Designing a minibinder against a sigma-70 factor

A proline stood out at our binding site, a rigid little ring near the start of a helix. It belonged to the target, the DNA-directed RNA polymerase sigma-70 factor from Flavobacteriia.

Target sequence: MTLENIILEAKKGKRNAQNAVIEVLWNKVYHYVYNKIRNEEEAEDIAIETFTKVFTKLKLYNEDFDFTTWVISIAHNTMIDHIRKSSKLNISIDDGRNLLEILEDHPSPEEHLILKQDNDTLIKAIAKLREPYQRIIELRYIEDKTYKEIAEELNLSLPNVKVRLLRAKQLLTEVMQNNI

Starting binder: STTLLAVLEIDEGFIVVILLDADGNLIITLVFNEDGEETIFIFRATRENGEVTVELVLNTDEEITEEQMEDFYDWVRDLAQKVFDIVEALRANQ

This is the structural model for those sequences.
């Protein structure tokens, strides 16, 4: 039975044809995801979800495109969605049970410490920061600007605002802890 | 073999994926999703003689400047240092 015939029958919802699609493409999808995620259980979960999406979206498949390439593009998008949805998931490494204690970030201990300071203490600490970190902290914590407002004022992308602010908060916390 | 160490949501629409490769290097992926647009940065971090070096593997932001990239290098270098310290400490208890 040809791959083209299997795809046609799978479009009709034929269960045996859908199973045949999985049998043909499982290893390619699984290894594509595993080569990027490197976790067997997650790669299996993503591969399963990929084929669920393939069959839901199969009526949208354009036969002018290579089917395997189309399935892999769905696998890629499914992997990225899985990464976004699995935030704060405790992913075990052989010895990595403590990894999350130092990589916890939002709301971070630094942000809680900064928000609890009175203004005089905060202003003195901010004055010790070098640019560009002083300015972004002022915008965020003194002027109460949003990320989008900061991005517009500093001519930065939202990703850059988020990363610079994370760095600035780390430095500010170090200044406040060393002010003893 | 390559090991997945962590998947962290740092902020809304900001995810970090941390892998340990077979050579003991870190692959650190930053994924941003803002207003339906996806931006991806992939870094490789290596530690030799106690010094962490971070190199860019992939950047999908075509307009980012060198000055703006320093924010990413600085943050990723600090993160990589902490992750290397954790991995080394856990292996020393073996």
């Amino acid at each position: 039975m040809t791959l083209e015939n299997i795809i046609l029958e799978a479009k009709k919802g034929k269960r045996n044809a859908q199973n045949a699609v999985i049998e043909v493409l499982w290893n390619k999808v699984y290894h594509y995801v595993y080569n990027k995620i490197r976790n067997e259980e997650e790669a299996e979960d993503i591969a399963i979800e990929t084929f669920t999406k393939v069959f839901t979206k199969l009526k949208l498949y354009n036969e002018d495109f290579d089917f395997t390439t189309w399935v892999i593009s769905i696998a890629h998008n499914t992997m990225i969605d899985h990464i976004r949805k699995s935030s704060k998931l405790n992913i075990s490494i052989d010895d990595g049970r403590n990894l999350l204690e130092i990589l916890e970030d939002h709301p971070s201990p630094e942000e809680h410490l900064i928000l609890k300071q009175d203004n005089d203490t905060l202003i003195k600490a901010i004055a010790k920061l070098r640019e560009p970190y002083q300015r972004i902290i002022e915008l965020r914590y003194i002027e109460d600007k949003t990320y989008k407002e900061i991005a517009e004022e500093l001519n930065l992308s939202l990703p850059n605002v988020k990363v610079r602010l994370l760095r600035a908060k780390q430095l500010l916390t170090e200044v406040m802890q060393n002010n003893i | 073999s390559t090991t997945l160490l962590a998947v962290l949501e740092i902020d809304e629409g900001f995810i970090v994926v941390i892998l340990l490769d077979a050579d003991g290097n870190l692959i650190i992926t930053l994924v941003f999703n803002e207003d339906g647009e996806e931006t991806i940065f992939i870094f490789r971090a290596t530690r030799e003689n106690g010094e962490v070096t971070v190199e860019l593997v992939l950047n999908t932001d075509e307009e980012i400047t060198e000055e703006q990239m320093e924010d990413f290098y600085d943050w990723v270098r600090d993160l990589a240092q902490k992750v290397f310290d954790i991995v080394e400490a856990l292996r020393a208890n073996q």

Every structure and outcome here was computed, and none was measured. Each mutant was built on, and compared with, the best binder so far, which we call the reference.

1. We began with T3D, F32V and W75H. Binder Thr3 had no steady contact, Phe32 lay against target Pro159 and Val163, and Trp75 against Val163 and Leu166. What these mutations did to predicted binding was weaken it. No reliable pose emerged, so shrinking the aromatic side chains over this nonpolar patch was only a suspected cause.

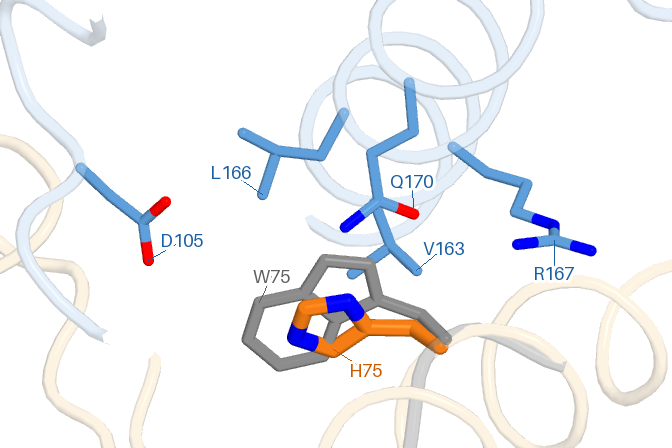
W75H on the earlier design's pose, near target Val163 and Leu166, with the old side chain gray, the new one orange and target residues blue. Each close-up shows one of several predicted models, with close polar atoms joined by dashes; the discussion ignores those that don't recur across predictions.

2. Next came V17T, L19E and V83T. Binder Val17 and Leu19 had no steady partners, and Val83 grazed target Leu99. This mutant was predicted to outbind the reference by far, and replaced it. Thr17 hydrogen-bonded to target His76 and rested against Ile80, Glu19 hydrogen-bonded to Tyr32, and Thr83 brushed Leu103. Idle strand positions had found polar partners, a plausible explanation, though the mutations shared the credit.

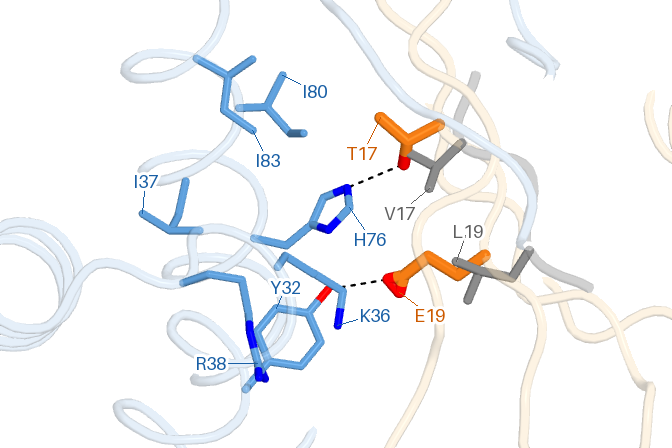
V17T and L19E near target Tyr32, Lys36, His76 and Ile80.

3. We then tried E19Q, E62R and I86T. Binder Glu19 bonded to target Tyr32, Glu62 touched Asn62, and Ile86 nestled among Leu99, Ile102 and Leu103. The mutations likely made a much looser binder. Gln19 and Arg62 kept those contacts, but Thr86 held only Ile102. Lost nonpolar coverage or lost negative charge could have been responsible.

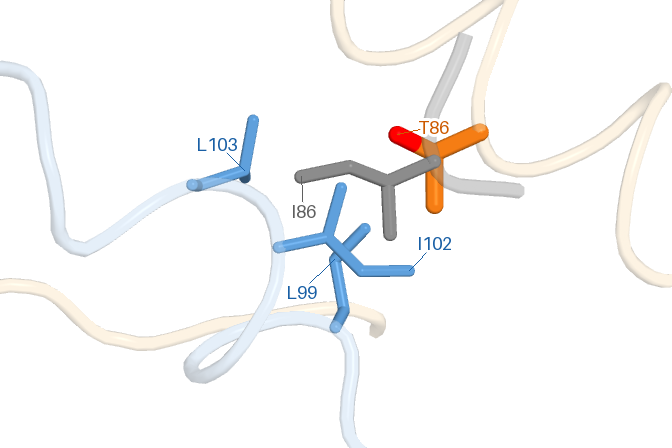
I86T beside target Leu99, Ile102 and Leu103.

4. E19G alone removed the binder side chain that bonded to target Tyr32. When we put it in, predicted affinity fell sharply. Gly19 made no steady contact, and binder Thr2 lost a hydrogen bond to target Lys36. The glutamate apparently anchored this region, although glycine may also have loosened the strand.

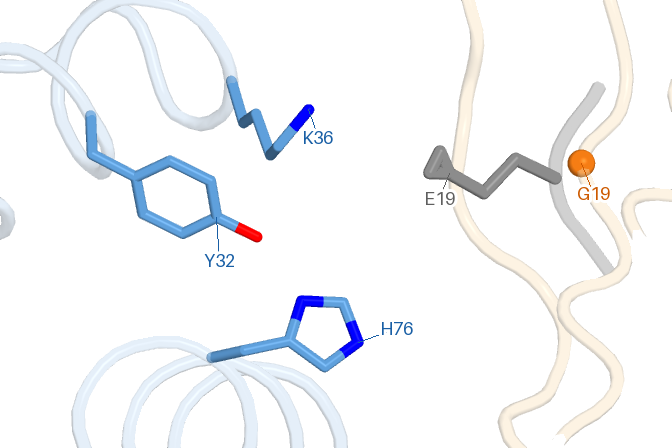
E19G near target Tyr32, Lys36 and His76.

5. N59Y replaced a binder asparagine that touched target Phe65 and made a backbone hydrogen bond with Asn62. For binding, it presumably left the mutant inferior to the reference. Tyr59 still met Phe65, but the hydrogen bond vanished, and the ring seemingly offered too little in exchange.

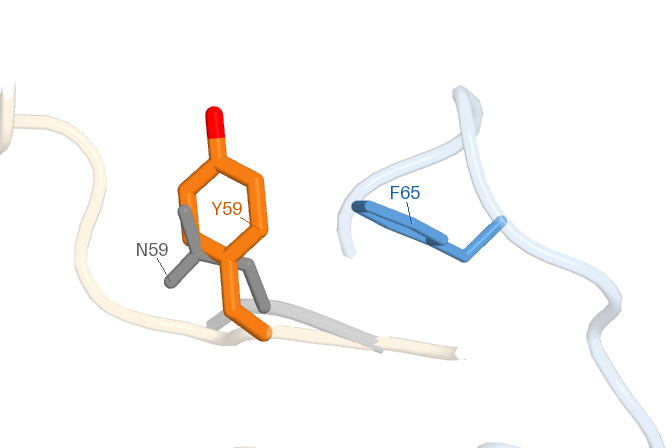
N59Y beside target Phe65.

6. E34P, E38Q and F72L came together. Binder Glu34 formed a salt bridge with target Lys162, Glu38 formed one with Lys57, and Phe72 covered Pro159, Asn160 and Val163. Their computed effect was to weaken binding greatly. Pro34 now met target Arg84, Gln38 bonded to Asn77, and Leu72 had no steady partner. Losing the salt bridges, losing the ring or putting proline in a strand could each have hurt.

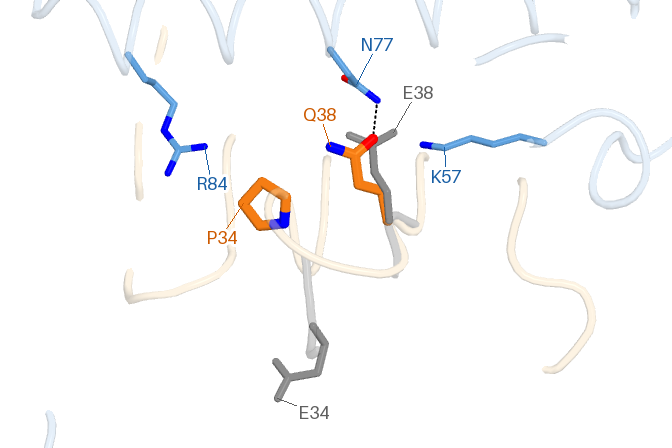
E34P and E38Q, with the old binder laid onto the new pose, near target Lys57, Asn77 and Arg84.

7. Then came T17V, V57L and E62P. Binder Thr17 bonded to target His76, Val57 skimmed Phe65 and Thr69, and Glu62 touched Asn62. The mutant was predicted to underperform the reference badly. Val17 still lay against His76 and Ile80 but could not hydrogen-bond, Leu57 only grazed Phe65, and Pro62 lost contact. The missing hydroxyl was one candidate cause, and the proline another.

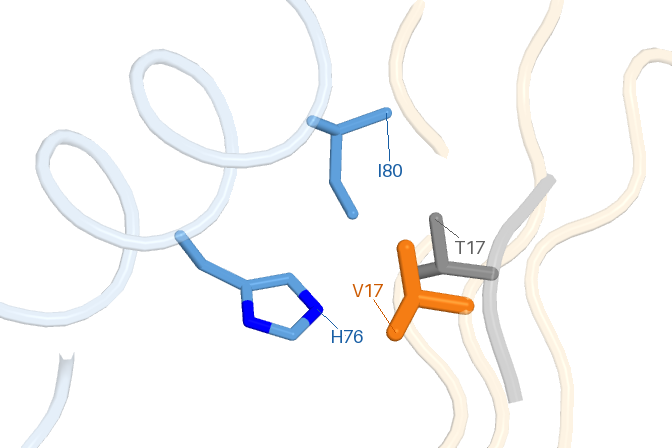
T17V beside target His76 and Ile80.

8. V31T changed a binder valine resting against target Asn77. It likely made a tighter binder, and this mutant became the reference. Threonine, branched like valine, kept the contact and added a hydrogen bond to Asn77, probably the source of the gain. Binder Leu4, Leu5 and Val7 also settled against target Ile80, Ile91 and Arg84, respectively.

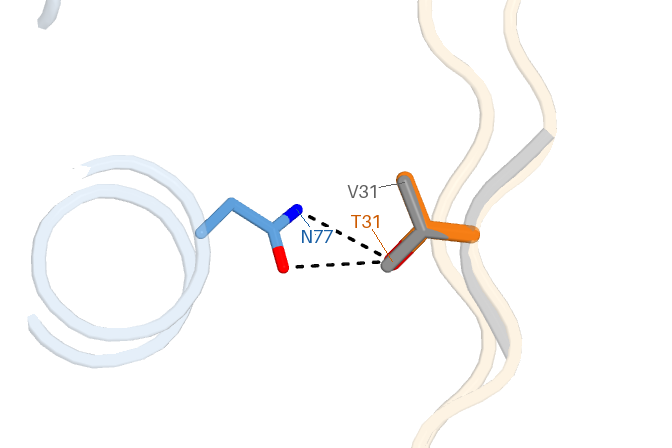
V31T beside target Asn77.

9. E38K reversed the charge of a binder residue paired with target Lys57 and hydrogen-bonded to Asn77. With it in place, modelled affinity fell. Lys38 found a salt bridge with target Asp81, but the old partners were lost, as were the first strand's recently gained contacts. The new bridge apparently did not repay those losses.

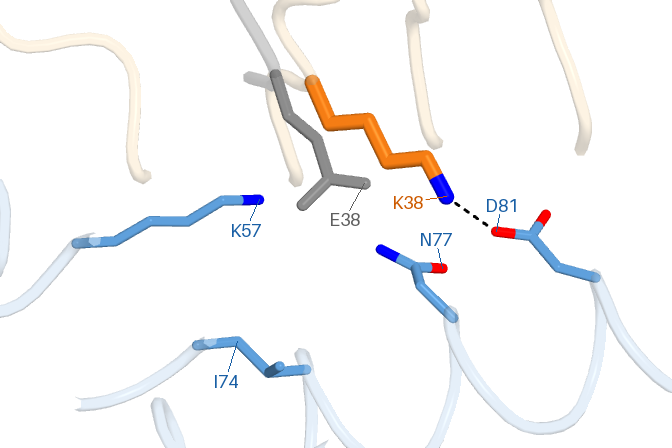
E38K among target Lys57, Asn77 and Asp81.

10. I15V joined T17V and E62P. Binder Ile15 leaned on target Arg84, Thr17 bonded to His76, and Glu62 touched Asn62. The combination presumably bound far less well than the reference. Val15 hardly reached Arg84, Val17 lacked the hydrogen bond, Pro62 lost contact, and binder Glu19 let go of target Tyr32. Since T17V and E62P always appeared together, their effects could not be separated.

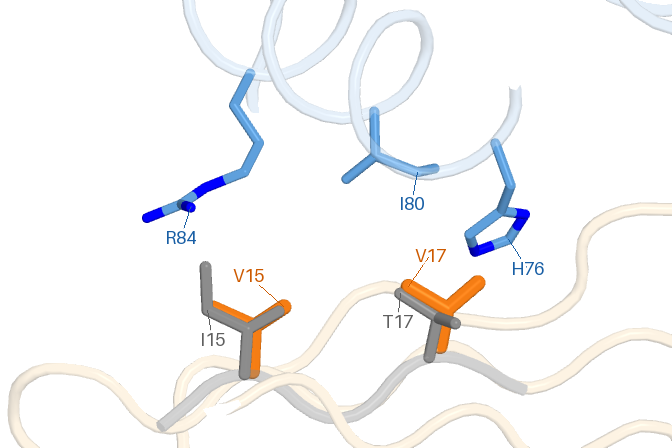
T17V and I15V near target His76, Ile80 and Arg84.

11. L4Q altered a binder leucine lying against target Ile80. What it did to predicted binding was weaken it severely. Gln4 found no steady partner, the pose shifted, and binder Thr2 lost its hydrogen bonds with target Lys36. A nonpolar side chain here probably helped seat the first strand.

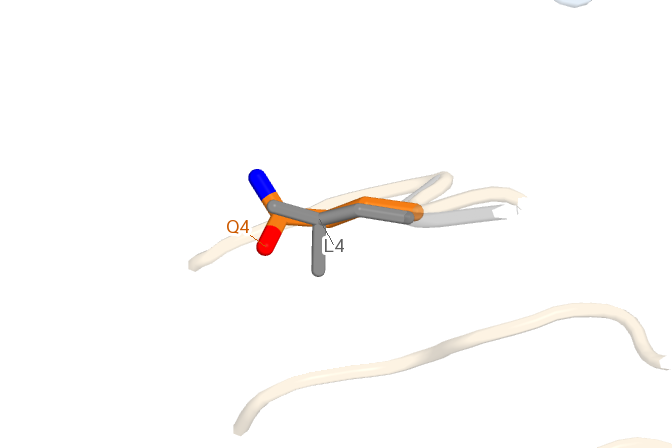
L4Q, with the old binder laid onto the new pose and no target residue close enough to draw.

12. We next tried L4V, F32D and E62I. Binder Leu4 met target Ile80, Phe32 covered Pro159, Lys162 and Val163, and Glu62 touched Asn62. The mutant was computed to fall far short of the reference. Its pose was too uncertain to read contacts from. Aspartate would be costly to bury against proline and valine, but it was not tested alone.

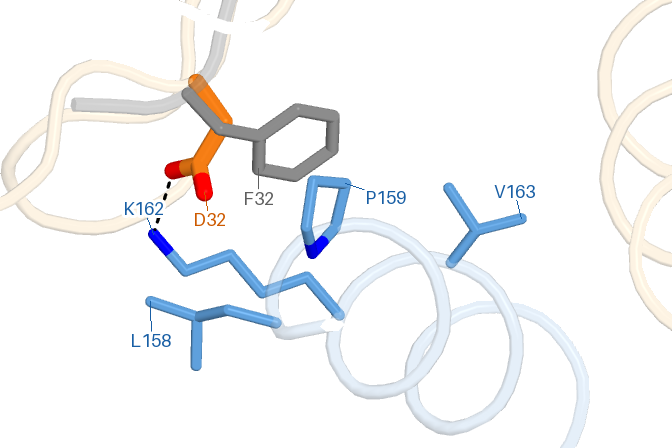
F32D near target Leu158, Pro159, Lys162 and Val163.

13. V7T, E19G and W75Y followed. Binder Val7 touched target Ile80 and Arg84, Glu19 engaged Tyr32, His76 and, through a salt bridge, Lys36, and Trp75 lay on Leu166. These mutations likely made a far looser binder. The pose moved, and Thr7 and Gly19 lost contact, while Tyr75 reached both Val163 and Leu166. E19G, already unfavorable alone, might have explained much of this.

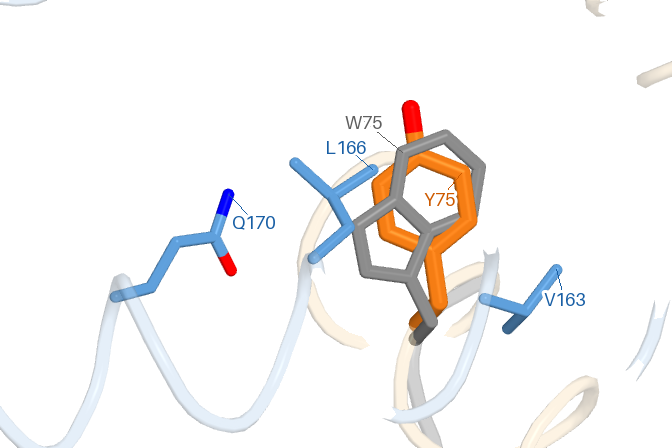
W75Y, with the old binder laid onto the new pose, near target Val163, Leu166 and Gln170.

14. V7T and E19G were also combined with F72D. Binder Val7 and Glu19 had the partners just described, and Phe72 covered target Pro159, Asn160 and Val163. When these went in, predicted affinity dropped steeply. No dependable pose was found. Placing a charge on the nonpolar patch may have compounded the loss of Glu19.

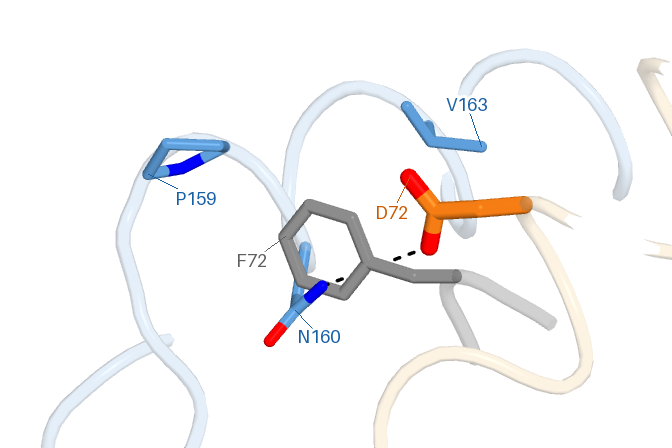
F72D near target Pro159, Asn160 and Val163.

15. Here the mutations were L58S, D74L and W75Y. Binder Leu58 sat against target Phe65 and Trp70, Asp74 against Arg167, and Trp75 against Leu166. For binding, the mutant was presumably much inferior to the reference. Ser58 only skimmed the aromatic rings, Leu74 still met Arg167, and Tyr75 touched Val163 and Leu166. Poorer nonpolar packing, or losing an acid beside arginine, could have accounted for it.

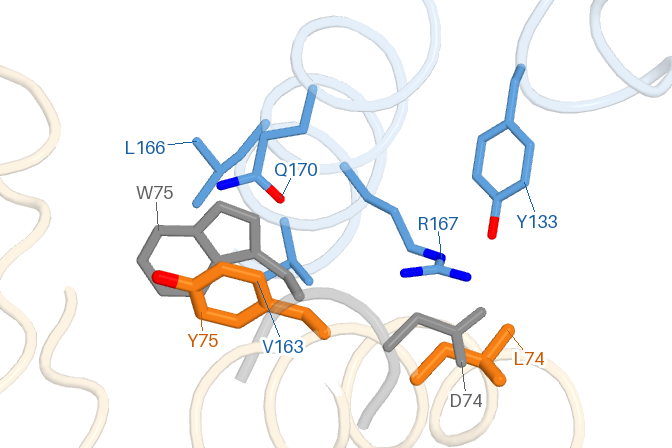
W75Y and D74L near target Val163, Leu166 and Arg167.

The best design was mutant 8, carrying V17T, L19E, V83T and V31T. It was predicted to bind far better than the start, with a confidently modelled interface.

Final binder: STTLLAVLEIDEGFIVTIELDADGNLIITLTFNEDGEETIFIFRATRENGEVTVELVLNTDEEITEEQMEDFYDWVRDLAQKTFDIVEALRANQ

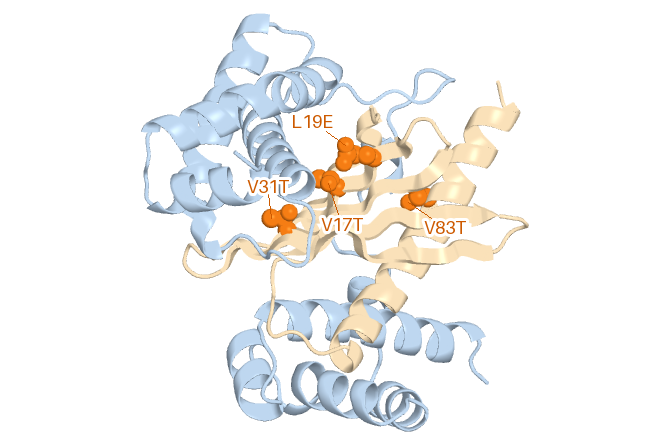
The final complex, with the target pale blue, the binder pale orange and side chains that differ from the start as orange spheres.

So what did this target want? The predictions favored polar partners along the binder's strands: Glu19 for target Tyr32 and Lys36, Thr31 for Asn77, and Glu38 for Lys57. They also favored binder Leu4 against target Ile80, and Asn59 near Asn62. Each preference had support from a single mutation.

Evidence from combined mutations was less direct. It favored binder Thr17 at target His76, aromatic Phe32 and Phe72 over Pro159 and Val163, and Trp75 on Leu166. It likewise favored nonpolar binder Leu58 against target Phe65 and Trp70, and Ile86 among Leu99, Ile102 and Leu103. The predictions argued against stripping acids that faced target lysines, and against putting small or polar side chains on these nonpolar patches.